The target is the protein-export protein SecB.

Target sequence: MSMQSPEGGPPPADSPHLRVIAQYVKELSFRNPMAATSARAADAQPTIDMGVEVKSRPIGDAGDAYEVDLHISVDAKRDDQAMFSVDLTYSGLFQFMNVQQSDVEPLLWIECPRLLFPFSRQILAEITREGGYPPLLINPIDFTPLYWAELREREAKGAPVDFQQPNPFGEPR

Starting binder: KERRLVVRFTGLSEDSYDVMNGLMAYTMRLAVDSDADLIEAFATITKNPDGSLTVKVLIKEDGEPTRAFTFTVPP

All structures and binding outcomes here were computed, not measured.

The variant N21->F + V32->L was a far poorer predicted binder than the starting design. In the binder's helix, V32 had fitted against SecB's E105, P106, W109 and I110, whereas the longer leucine kept only P106 and I110. Position 21 moved from target I141 to I138 as the pose shifted, so the added bulk may have unseated the helix.

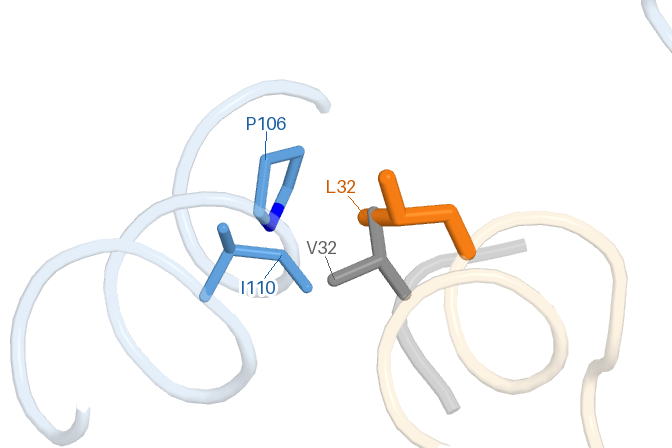
V32->L beside target P106 and I110, with the old side chain gray, the new one orange and target residues blue. Dashes in these pictures mark polar contacts in a single prediction; the description keeps to bonds found in a majority of the models.

V7->E + G11->A + M20->S was predicted to bind much more weakly, and no reliable pose emerged. The binder's V7 and G11, in its first strand, had made backbone hydrogen bonds to target V52 and I48, while M20 in its helix touched target M50 and I138. A charge and a small polar residue probably suited this hydrophobic surface poorly.

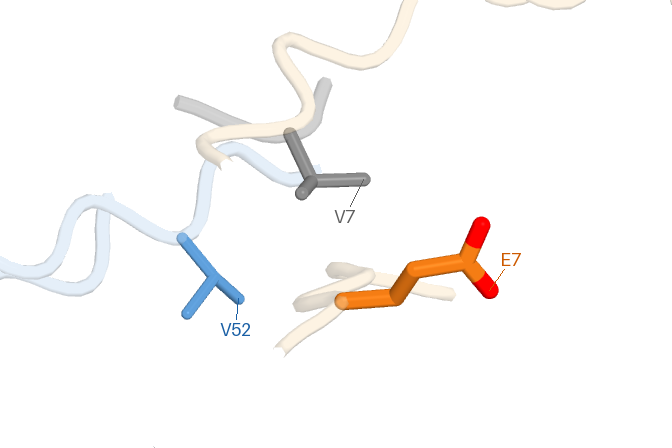
V7->E near target V52, overlaid on the starting pose.

E14->W + Y26->W + D33->Q was computed to be strongly unfavorable. The new tryptophan in the binder's loop reached target P46, I48, F84, Y133 and P134, but the pose moved, and helix position 26 lost target F163 and F169. Binder A31 also left target W109. The new packing apparently could not repay the losses along the helix.

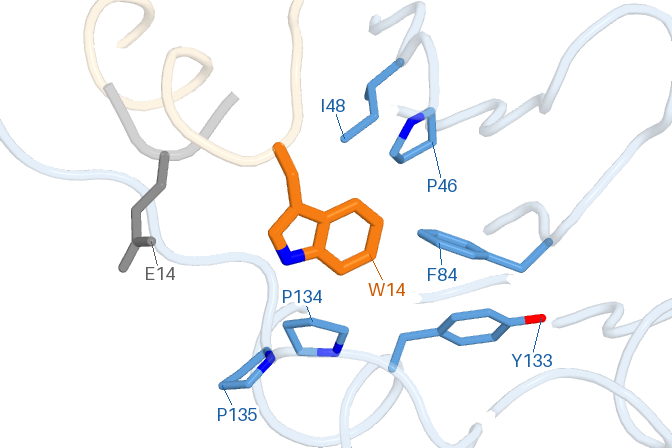
E14->W among target P46, I48, F84, Y133 and P134.

The helix changes Y26->E + A31->L were expected to hurt considerably. Glutamate traded tyrosine's contacts with target F163 and F169 for W148 and a salt bridge to R152, while leucine still met target W109 in a shifted pose. The lost aromatic packing or the extra bulk could have been responsible.

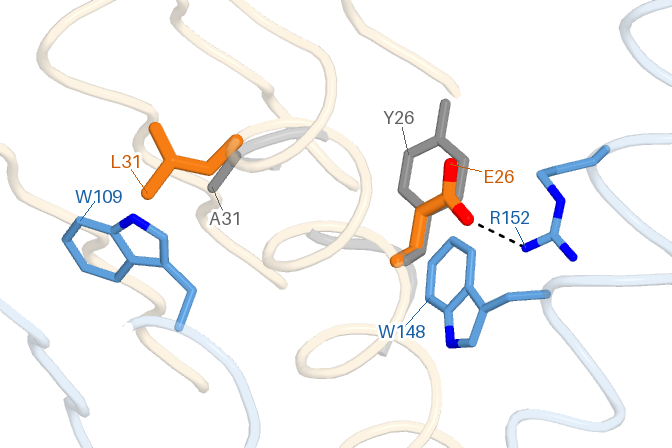
Y26->E + A31->L with target W109, W148 and R152.

Y17->Q + V32->E + I59->W was predicted to diminish binding sharply. The pose changed, and helix position 17 went from target N139 to L137 and I138. Position 32 lost target E105 and W109, plausibly because a carboxylate fits badly at a largely nonpolar site beside another glutamate. Binder position 59 had no lasting contact before or after.

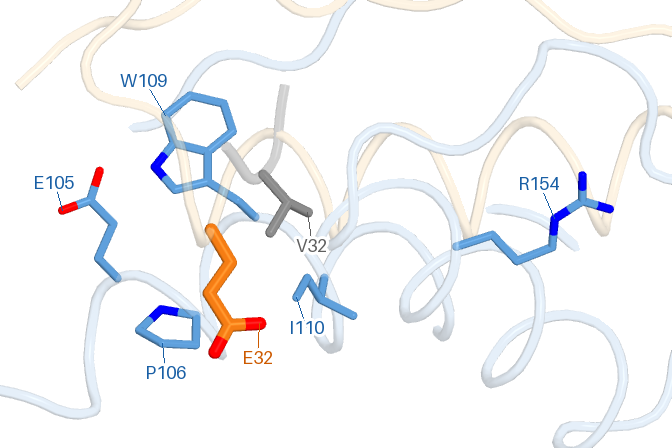
V32->E with target E105, P106, W109, I110 and R154.

L5->F + L12->M + F69->W gave a better predicted binder. In the first strand, F5 kept the backbone bond to target V54 and the contact with W109, and added packing against V54, as a broader side chain might. M12 preserved leucine's contacts with target I48 and M50, and W69, in the binder's fourth strand, made no consistent contact. No change could be credited alone, and all three were carried forward in the new incumbent.

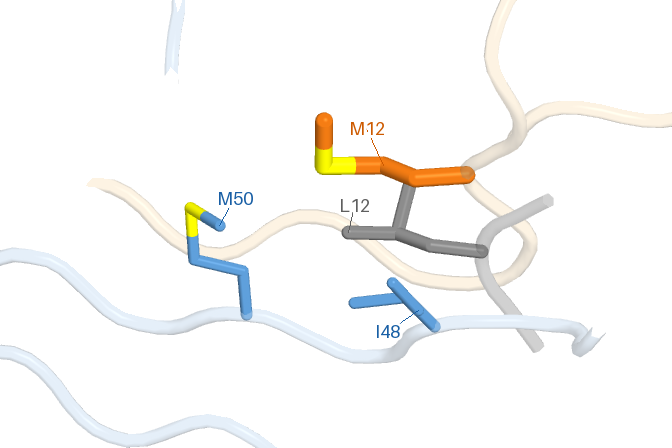
L12->M beside target I48 and M50.

Against this incumbent, F9->Q + M12->K + L30->I was predicted to bind far more weakly. Q9 held its backbone bond to target M50 but no longer packed there. K12 gave up both the backbone bond to target I48 and the packing with I48 and M50. Although binder I30 reached target R152, the result suggested that this end of the first strand needed nonpolar side chains.

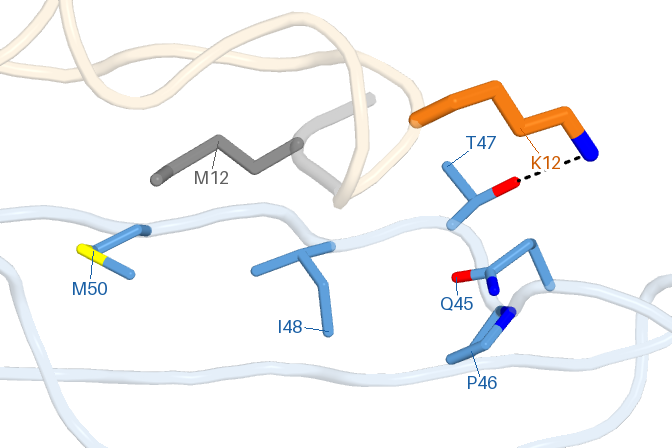
M12->K with target Q45, P46, T47, I48 and M50.

F5->M + Y17->F + V32->P was a much poorer predicted binder. Positions 5 and 32 kept their partners, while F17 only grazed target N139, where tyrosine had rested. These modest differences did not clearly explain the outcome, although proline, which lacks a backbone amide hydrogen, may have strained the helix.

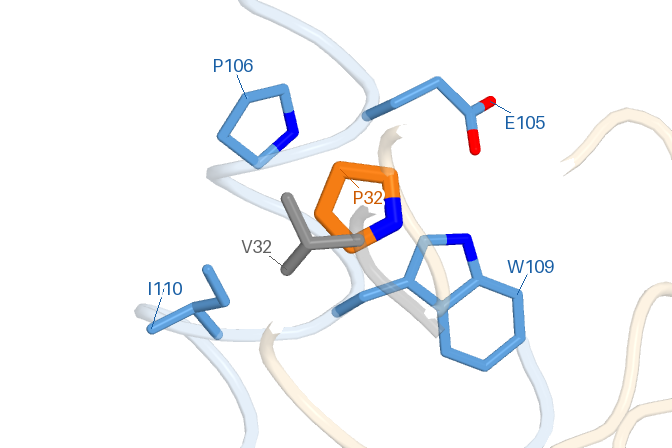
V32->P against target E105, P106, W109 and I110.

M20->F + A25->R was predicted to boost binding. From the helix, F20 retained target M50 and I138 and also reached F117 and I141, apparently filling that hydrophobic patch more fully. Alanine at 25 had made no regular contact, but arginine hydrogen-bonded to the backbone of target D142 and lay against L146, a double role suited to its long stem and polar tip. Binder F9 stopped packing against target M50. Either change could have supplied the gain, and both entered the incumbent.

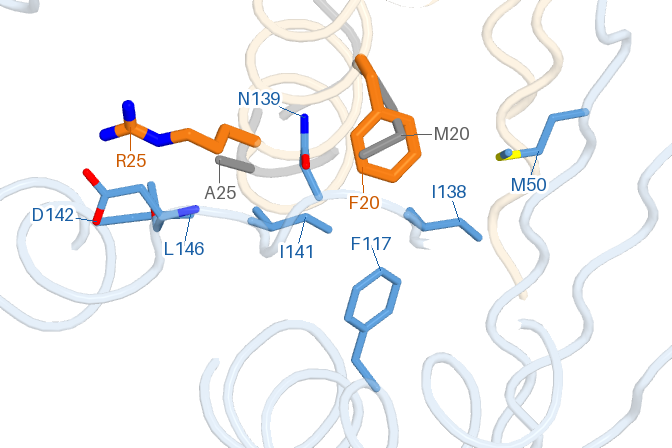
M20->F + A25->R with target M50, F117, I138, I141, D142 and L146.

F9->H + Y17->M + V57->A was computed to be highly unfavorable. H9 preserved the backbone pairing with target M50, but M17 lost tyrosine's hydrogen bond to the backbone of target P140. In the third strand, the shorter A57 no longer reached target F169. Several small losses may have added up.

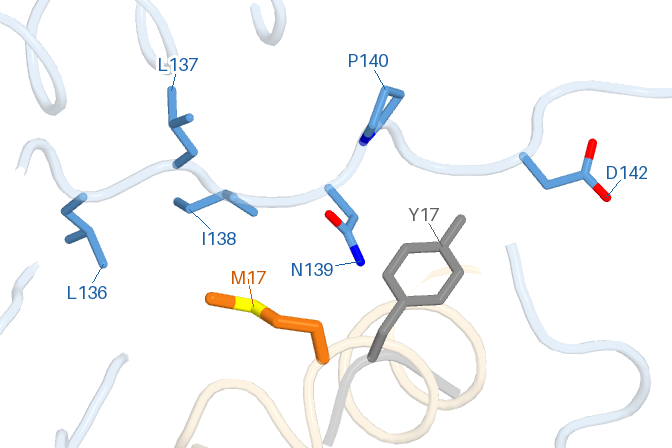
Y17->M near target I138, N139 and P140.

Predicted binding fell steeply with Y17->F + L23->H + Y26->T. F17 still touched target N139 and P140 but, lacking the hydroxyl, made no hydrogen bond there. Helix positions 23 and 26 both left target F169 for Q165, which H23 hardly reached. The binder shifted, and its G11 lost the backbone bond to target I48. The polar replacements were probably poor partners for the ring of F169.

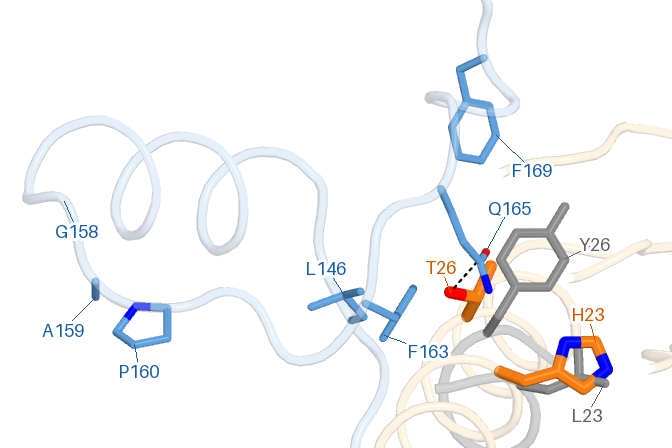
L23->H + Y26->T with target F163, Q165 and F169.

V6->L + M24->G was expected to hurt greatly, and the binder could not be placed with confidence. V6 had touched target E53, and M24 had bridged target V52 and I141. Glycine removes that bridging side chain and tends to destabilize helices, making it a likely, though unproven, cause.

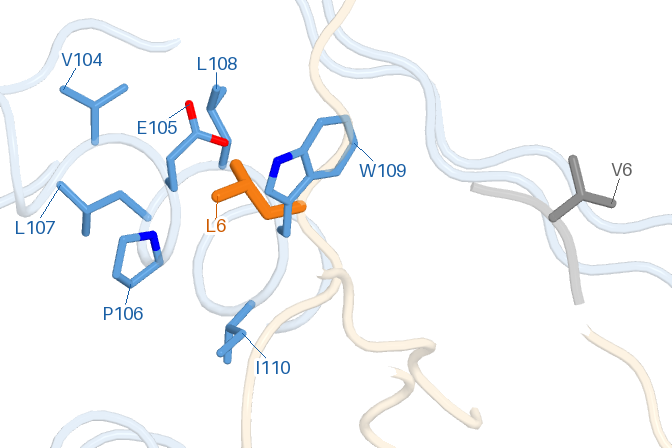
V6->L overlaid on the incumbent's pose, with target V104 through I110.

F9->Y + V32->P was a far poorer predicted binder, with no dependable pose. F9 had paired with target M50, and V32 had sat against target E105, P106, W109 and I110. Proline again accompanied a large decline, but the hydroxyl added at position 9 could also have contributed.

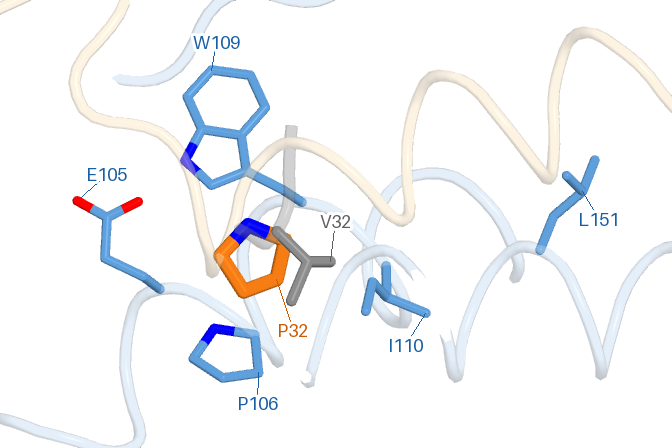
V32->P with target E105, P106, W109, I110 and L151.

E2->D + G11->H + F71->L was predicted to diminish binding markedly. The shorter D2 lost its salt bridge to target R57. In the fourth strand, L71 met target W148 instead of the loop from P166 to F169. H11 kept its backbone bonds and added target T47, so the losses at 2 and 71, along with a shifted pose, offered the readier explanation.

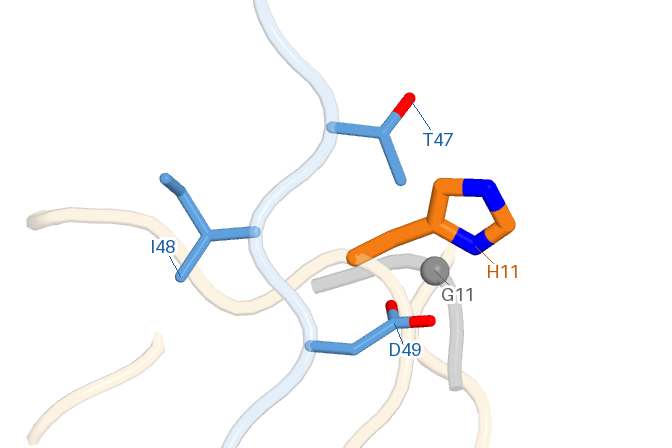
G11->H beside target T47, I48 and D49.

R8->A + G22->A + M24->N was computed to be very unfavorable, leaving the pose uncertain. Binder R8 and G22 had only brushed SecB, whereas M24 had lain against target V52 and I141. Asparagine, like glycine earlier, probably could not replace a long nonpolar side chain there.

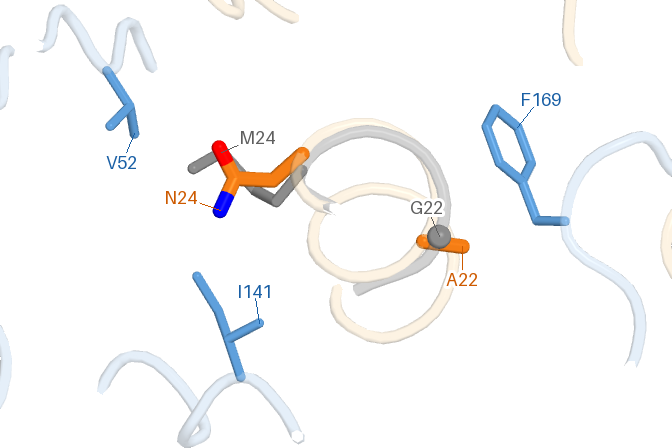
G22->A + M24->N overlaid on the incumbent's pose, with target V52, I141 and F169.

V7->F + M12->D was predicted to bind much more weakly and yielded no trustworthy pose. Phenylalanine may have crowded the strand pairing at target V52. Aspartate, like lysine before it, put a charge where leucine and methionine had covered target I48 and M50.

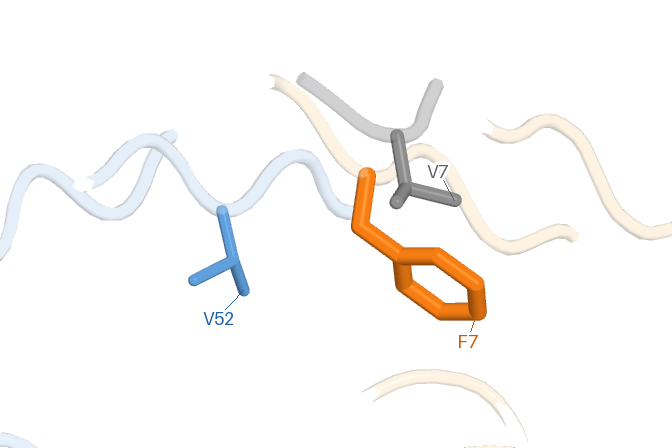
V7->F near target V52, overlaid on the incumbent's pose.

The best predicted binder overall combined L5->F + L12->M + F69->W with M20->F + A25->R.

Its sequence: KERRFVVRFTGMSEDSYDVFNGLMRYTMRLAVDSDADLIEAFATITKNPDGSLTVKVLIKEDGEPTRAWTFTVPP

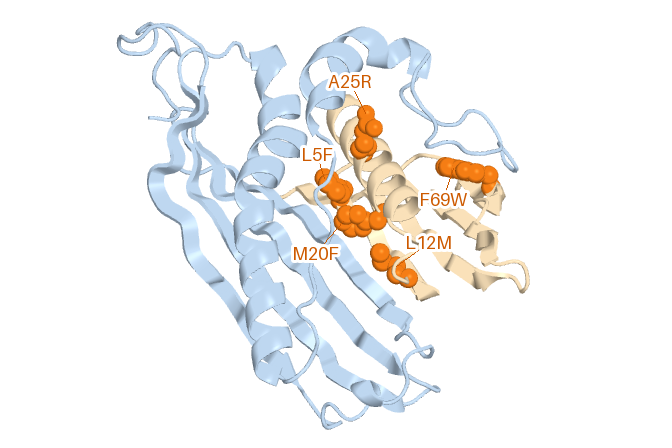
The final complex, with SecB pale blue, the binder pale orange and side chains that differ from the start as orange spheres.

The predictions favored a binder whose first strand paired with SecB's strand from I48 to S56, using backbone bonds from binder positions 3, 5, 7, 9, 11 and 12. The preferred strand had an aromatic residue at 5 against target V54 and W109, and a nonpolar one at 12 against target I48 and M50. Its charged end, E2, R3 and R4, formed salt bridges with target R57, E105 and E53, respectively.

On the binder's helix, they favored tyrosine at 17 for the backbone of target P140, large hydrophobic residues at 20 and 24 around target I141, arginine at 25 for target D142 and L146, and a compact valine at 32 beside target W109. Binder L23, Y26, V57, F71 and, in the final model, W69 gathered nonpolar surface around target F169.

Because changes always came in groups, single-position preferences remain inferences. With that caution, the predictions argued against charge at binder positions 7, 12 or 32, small or polar residues at 20 or 24, leucine or proline at 32, and giving up the packing around target F169 for new contacts elsewhere.